Q: The target is an MmcQ/YjbR family DNA-binding protein: MIKFEEYQKMALSLAGATEQDHFDNPSFRVNNKIFGTYWEKDDKAMLRLSPEDQSVFCAYDENIFYPVKGKWGLQGATFVNLKLVKKKMFKDALNCAYNFMSKKSSPTAPKKKQSIR

The starting binder is a nanobody, numbered sequentially along its chain: DVQLVESGGGLVQPGGSLRLSCAASGRTSIIHWMGWFRQAPGKEREFIGAIFASSGNIYYALSEKGRFTISRDNSKNTLYLQMNSLRPEDTAVYYCAAKTIDRSVGITFELYWGQGTLVTVSS

Computed backbone of the complex, before any changes:
Amino acid sequence: MIKFEEYQKMALSLAGATEQDHFDNPSFRVNNKIFGTYWEKDDKAMLRLSPEDQSVFCAYDENIFYPVKGKWGLQGATFVNLKLVKKKMFKDALNCAYNFMSKKSSPTAPKKKQSIR
Amino acid sequence: DVQLVESGGGLVQPGGSLRLSCAASGRTSIIHWMGWFRQAPGKEREFIGAIFASSGNIYYALSEKGRFTISRDNSKNTLYLQMNSLRPEDTAVYYCAAKTIDRSVGITFELYWGQGTLVTVSS
């Protein structure tokens, strides 16, 4: 179980992380990109994971980690049930999202960083 | 940049055990996590479990309750999968994967796969 205040503290401890509202939800950002949000009504986080990291966490427990519906989920956006997740696991997932959203885009072309075809 | 070589696959009777190895070489210091996946004939590749390099935490797919154990050696360059109480439905090609985070020029990610090792469980 992770309370919002604990999630907030973990997120803001990451270098360069800031907090600001995204509509009515607290959001945590690095390089002005959202890596996580908090959904108070359902007491859940949303983390913007890479598709590879998403597959690891969702396969672990789909009751704890499940994709956002639609294209956001296909791109790696993942809900986390804060009532069920253990602190160590949530910290790993949060770091994954932070690192994924910390990447910088190249002006020449985006790369497929999560797969090699 | 990272190379992965699996070994230890083979033919085993139901109820048997196998230990798979995955040797990592190259730029192993940038590995973020290593894990095991498998693909049975006619099925999609499925996650078995992974170890995160920094935390040392190991996560198993919910479907792998208690029969499979992931470990790594002291150098952290070899990942193991101990498989016990094997069943015919465990027949698959088993793959090692490593995801890297390279921070030397911005942040970049790569996913590396081994060739796979065949495990056949047959009565």

A: All structures and binding effects here are computed rather than measured, so they may be mistaken.

Q: In CDR2, the binder's Phe52 rests against the target's Phe57, Asp92 and Cys96. Does F52H weaken binding?

A: Yes, it is predicted to, severely. No reliable bound arrangement emerges. This partly greasy patch probably suits a phenyl ring better than a smaller, more polar imidazole.

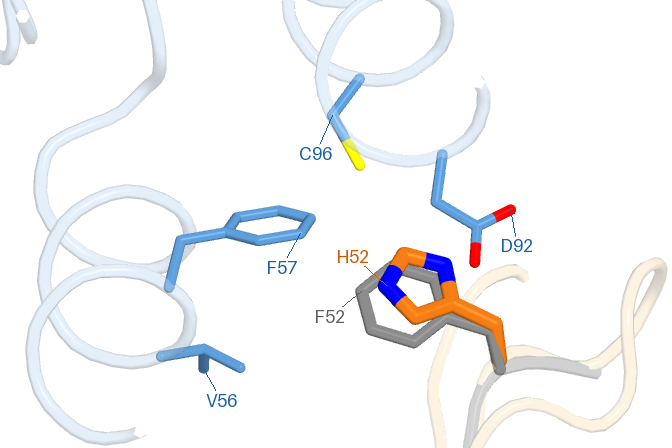
F52H is shown with the old side chain gray, the new one orange, and target Val56, Phe57, Asp92 and Cys96 blue. The close-ups each come from a single predicted structure, whose polar contacts are dashed; the text counts only contacts that most of the models share.

Q: In CDR3, Lys99 hydrogen-bonds to target Ser50 and forms a salt bridge with Asp53, while binder Phe109 touches target Asn99, Phe100 and Lys103. Which binds more tightly, the K99Y/F109H variant or the starting design?

A: The variant is predicted to, and both mutations carry forward. Tyr99 keeps the Ser50 bond and lies against target Glu52 and Asp53, while His109 retains only Phe100. The tyrosine's packing may outweigh the lost salt bridge, but this comparison cannot separate the mutations.

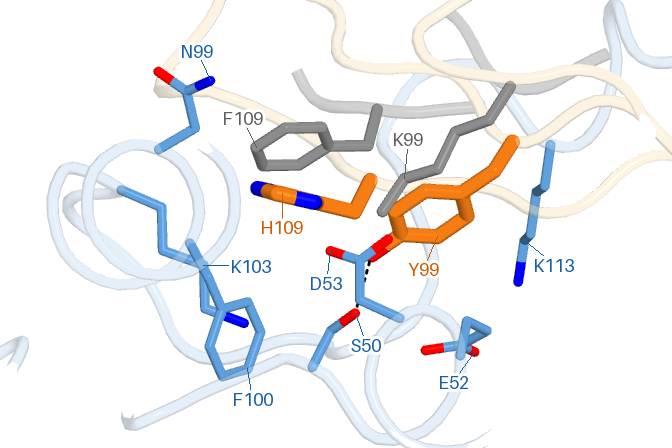
K99Y and F109H appear with target Ser50, Glu52, Asp53, Asn99, Phe100 and Lys103.

Q: Binder Ser55 hydrogen-bonds to target Asp92, and CDR3's Tyr112 now has no stable contact. Does S55T with Y112F improve binding?

A: No, modelled binding is worse. Thr55 keeps the bond, Phe112 finds no lasting partner, and the binder shifts. The extra methyl may crowd CDR2, though either mutation could be responsible.

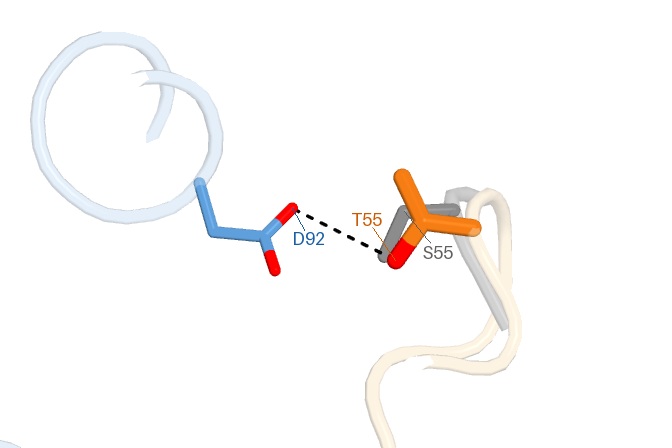
S55T is shown beside target Asp92.

Q: Leu111 in CDR3 leans on target Glu52. Does L111R weaken binding?

A: Yes, in the prediction it does, even though Arg111 keeps that contact and adds a salt bridge to Glu52. Perhaps the charge pair cannot repay the cost of restraining a flexible arginine and stripping away its water.

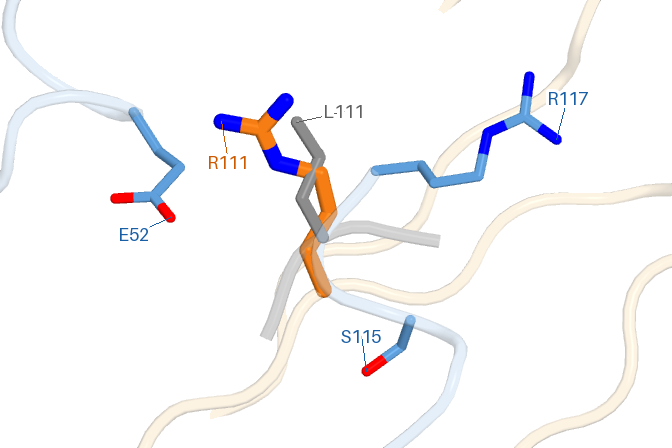
L111R appears with target Glu52, Ser115 and Arg117.

Q: CDR2's Tyr59 touches target Tyr60, Met89 and Asp92, and hydrogen-bonds to that aspartate. Which binds more tightly, Y59F or the best design so far?

A: The best design so far, by a wide predicted margin. The variant docks differently, with Phe59 against target Val56, Phe57 and Cys96. Only a hydroxyl is removed, which suggests that its bond to Asp92 helps position the binder.

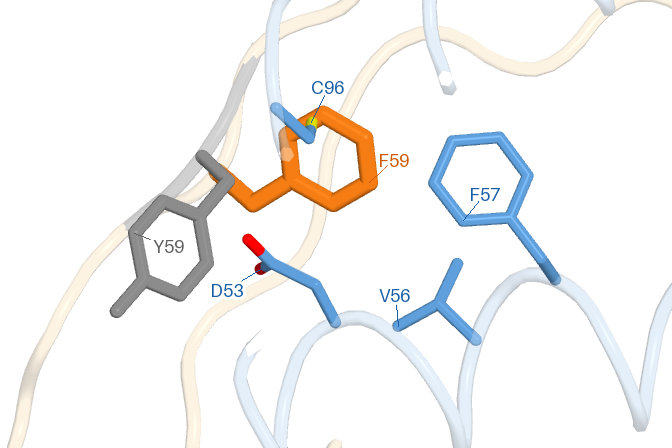
Y59F is shown with target Asp53, Val56, Phe57 and Cys96, the old binder overlaid on the new pose.

Q: Does changing that same tyrosine to glutamate, Y59E, make binding better?

A: No, computed binding is far worse, with no dependable placement on the target. Glutamate removes the ring and would probably bring a repelling negative charge close to target Asp92.

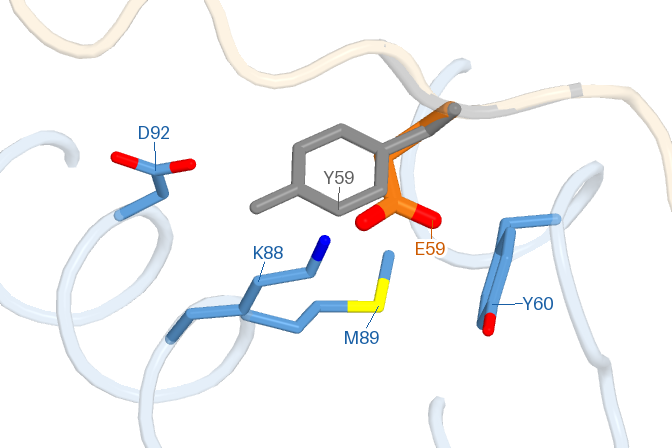
Y59E is overlaid on the earlier design's pose, with target Tyr60, Lys88, Met89 and Asp92.

Q: Glu110 in CDR3 has no consistent target contact. Does E110Y weaken binding?

A: No, predicted binding looks unaffected, and Glu110 stays. The binder shifts and Tyr110 meets target Lys111, but that contact apparently brings little net benefit.

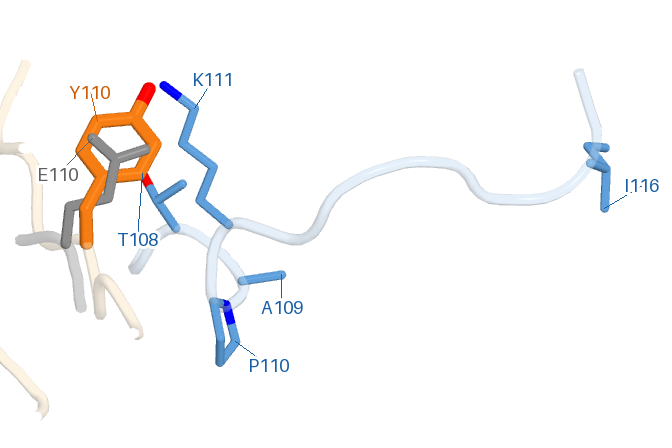
E110Y appears with target Pro110, Lys111 and Ile116.

Q: Binder Asn57 hydrogen-bonds to target Asp92, and binder Tyr99 engages target Ser50, Glu52 and Asp53. How does N57H with Y99N compare with the best design so far?

A: The variant is expected to bind much more weakly. His57 keeps the Asp92 bond and touches target Lys88, but Asn99 of the binder only grazes Asp53. Losing the tyrosine's reach is a plausible cause, although His57 may share the blame.

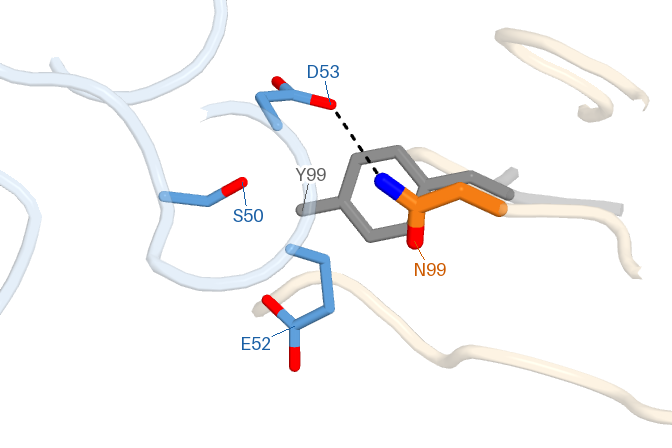
Y99N is shown with target Ser50, Glu52 and Asp53.

Q: Ile107 in CDR3 sits against target Ser102 and Lys103. Does I107P improve binding?

A: No, modelled binding stays about the same, so Ile107 remains. Pro107 touches target Lys103 and Lys104, seemingly trading one modest nonpolar contact for another.

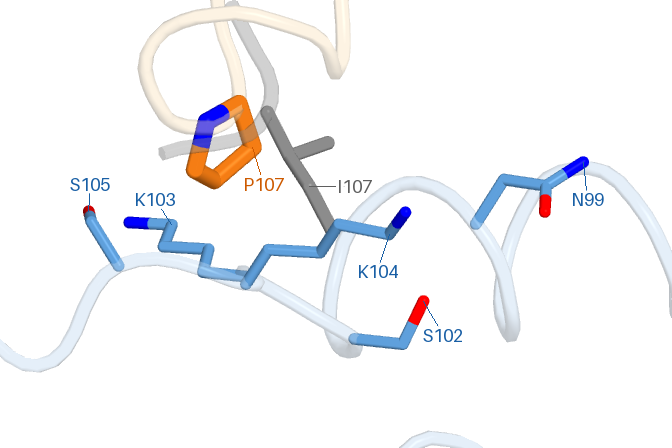
I107P appears with target Ser102, Lys103 and Lys104.

Q: Ile58 in CDR2 makes no lasting contact with the target. Does I58V weaken binding?

A: No, it is predicted to strengthen it, and Val58 is kept. Valine has no stable target contact either, and framework Leu62 loses its backbone hydrogen bond to target Tyr60. The contacts do not explain this gain.

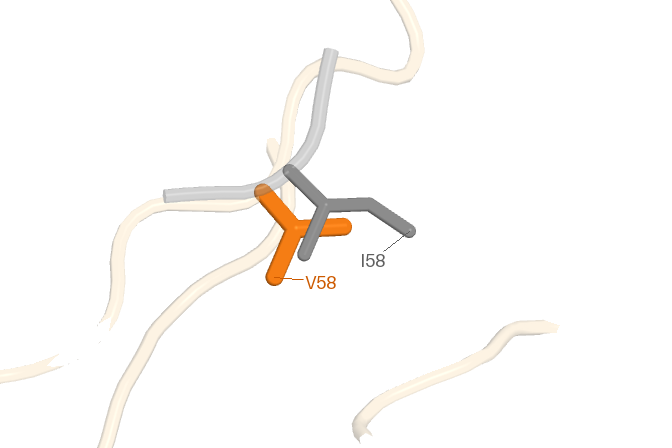
I58V is shown with no target residue near enough to draw.

Q: CDR3's Val105 also lacks a regular partner on the target. Which binds more tightly, V105G or the best design so far?

A: The best design so far, according to the prediction. Gly105 makes no stable contact either, so the cause may be indirect: glycine could loosen the loop, making its bound shape costlier to adopt.

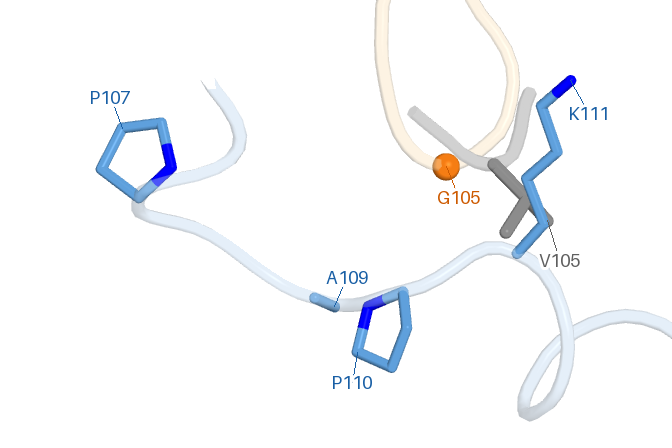
V105G appears with target Pro107, Ala109, Pro110 and Lys111.

Q: Back at binder Ser55, with its hydrogen bond to target Asp92, does S55Y help binding?

A: No, computed binding falls sharply. Tyr55 instead touches and hydrogen-bonds to target Lys91, the binder shifts, and its Tyr59 stops packing against Asp92. The large ring seems to disturb the arrangement around that aspartate.

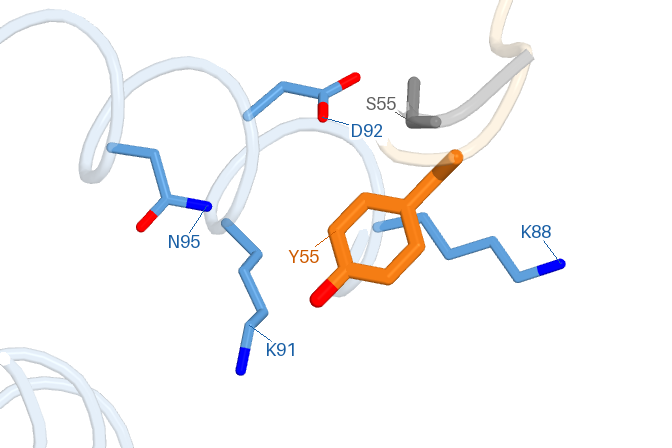
S55Y is shown with target Lys88, Lys91, Asp92 and Asn95.

Q: Does trimming the same serine, with S55A, weaken binding?

A: Yes, the predicted loss is large, and no convincing complex forms. Alanine is small enough but has no hydroxyl to offer target Asp92. Together with the threonine and tyrosine variants, this suggests the position needs both compactness and a hydrogen-bond donor.

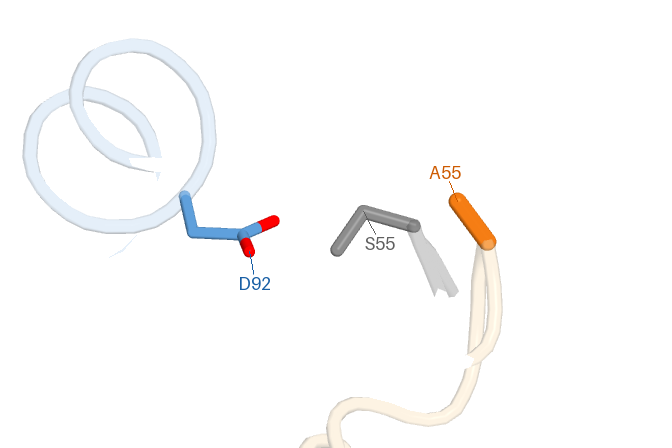
S55A appears beside target Asp92.

Q: Binder Tyr99 engages target Ser50, Glu52 and Asp53, and binder His109 touches target Phe100. Which binds more tightly, Y99H with H109K or the best design so far?

A: The best design so far is expected to. His99 keeps only Glu52, which Lys109 merely brushes. The binder shifts, its His32 gaining a hydrogen bond to target Asp53 and its Arg103 losing one to target Asn99. Reduced packing at either mutated position could explain the decline.

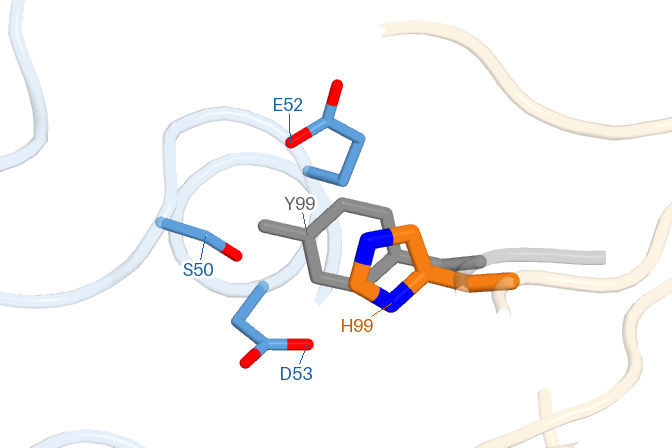
Y99H is shown with target Ser50, Glu52 and Asp53.

Q: With binder His109 touching only target Phe100, does reverting it through H109F improve binding?

A: Yes, predicted binding goes up, and the reversion is kept. Phe109 again spans target Asn99, Phe100 and Lys103. Elsewhere, binder Phe52 gains contact with target Asp92, binder Tyr59 with target Val56, and binder Tyr99 hydrogen-bonds to target Glu52. The larger, nonpolar ring probably fits this helical surface better. That also suggests K99Y drove the earlier paired gain.

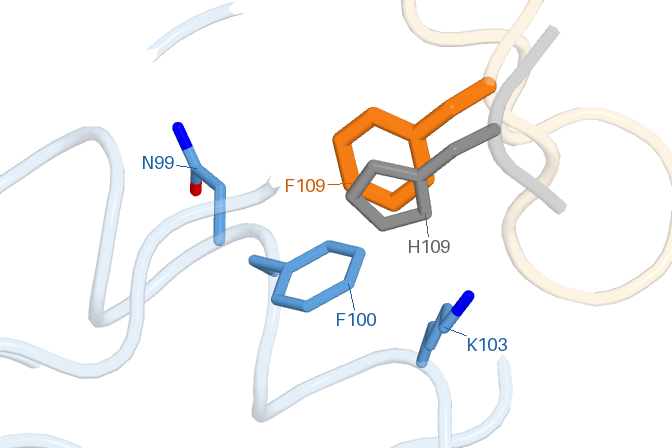
H109F appears with target Asn99, Phe100 and Lys103.

Q: Binder Tyr59 now touches target Val56, Phe57, Tyr60, Met89 and Asp92, still hydrogen-bonding to the aspartate. Does Y59L weaken binding?

A: Yes, modelled binding drops greatly. Leu59 reaches Phe57, Tyr60 and Met89 but loses Val56 and Asp92. Given the phenylalanine and glutamate results, the site appears to need ring and hydroxyl together.

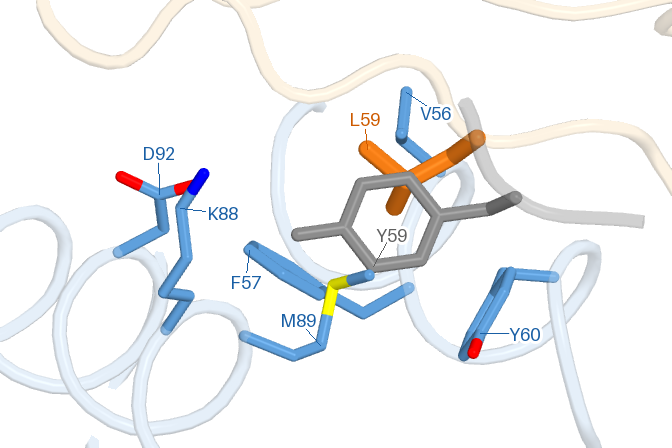
Y59L is shown with target Val56, Phe57, Tyr60, Met89 and Asp92.

Q: In CDR3, Ile101 rests on target Asn99, while Glu110 has no stable partner. Which binds more tightly, I101M with E110S or the best design so far?

A: Neither; they look equivalent in the prediction, and the pair is not adopted. Met101 keeps the Asn99 contact, Ser110 skims target Lys113, and binder Phe52 loses contact with target Asp92. Methionine may simply do isoleucine's job.

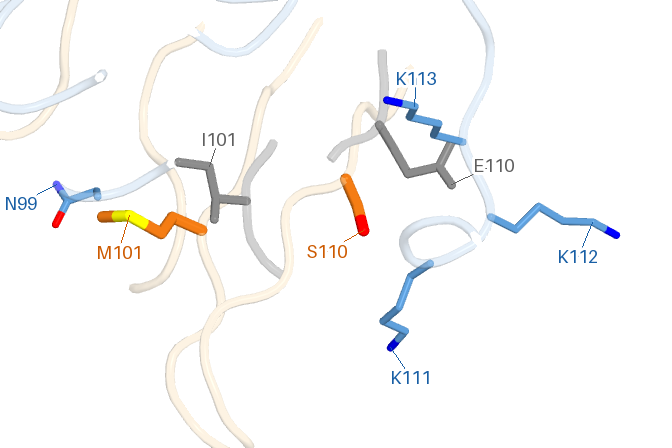
I101M and E110S appear with target Asn99, Lys111, Lys112 and Lys113.

Q: Which design is best overall?

A: The one carrying I58V and K99Y, with the original Phe109 restored. It is predicted to bind far better than the start, with a confidently modelled interface.

Its sequence is: DVQLVESGGGLVQPGGSLRLSCAASGRTSIIHWMGWFRQAPGKEREFIGAIFASSGNVYYALSEKGRFTISRDNSKNTLYLQMNSLRPEDTAVYYCAAYTIDRSVGITFELYWGQGTLVTVSS

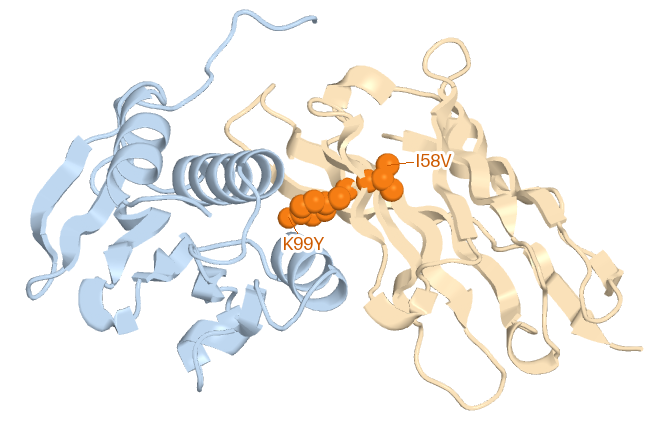
The whole final complex shows the target pale blue, the binder pale orange, and side chains that differ from the start as orange spheres.

Q: What does this target want from a binder?

A: The predictions favor hydrogen-bond donors gathered around target Asp92: a compact serine at binder position 55, tyrosine at 59, and Asn57, which is never varied alone. Beside them, the rings of binder Phe52 and Tyr59 cover the hydrophobic patch around target Phe57.

In CDR3, they favor tyrosine at 99, to pack and hydrogen-bond along target Ser50, Glu52 and Asp53, and phenylalanine at 109, against target Asn99, Phe100 and Lys103. Valine at binder position 58 helps for unclear reasons, while 101, 107 and 110 tolerate the substitutions seen. Binder Trp33, Phe47, Leu62 and Arg103 also make contacts, but their importance is untested.

The predictions argue against histidine at 52, added bulk or a missing hydroxyl at 55, losing the ring or hydroxyl at 59, glycine at 105, and arginine at 111, despite its salt bridge.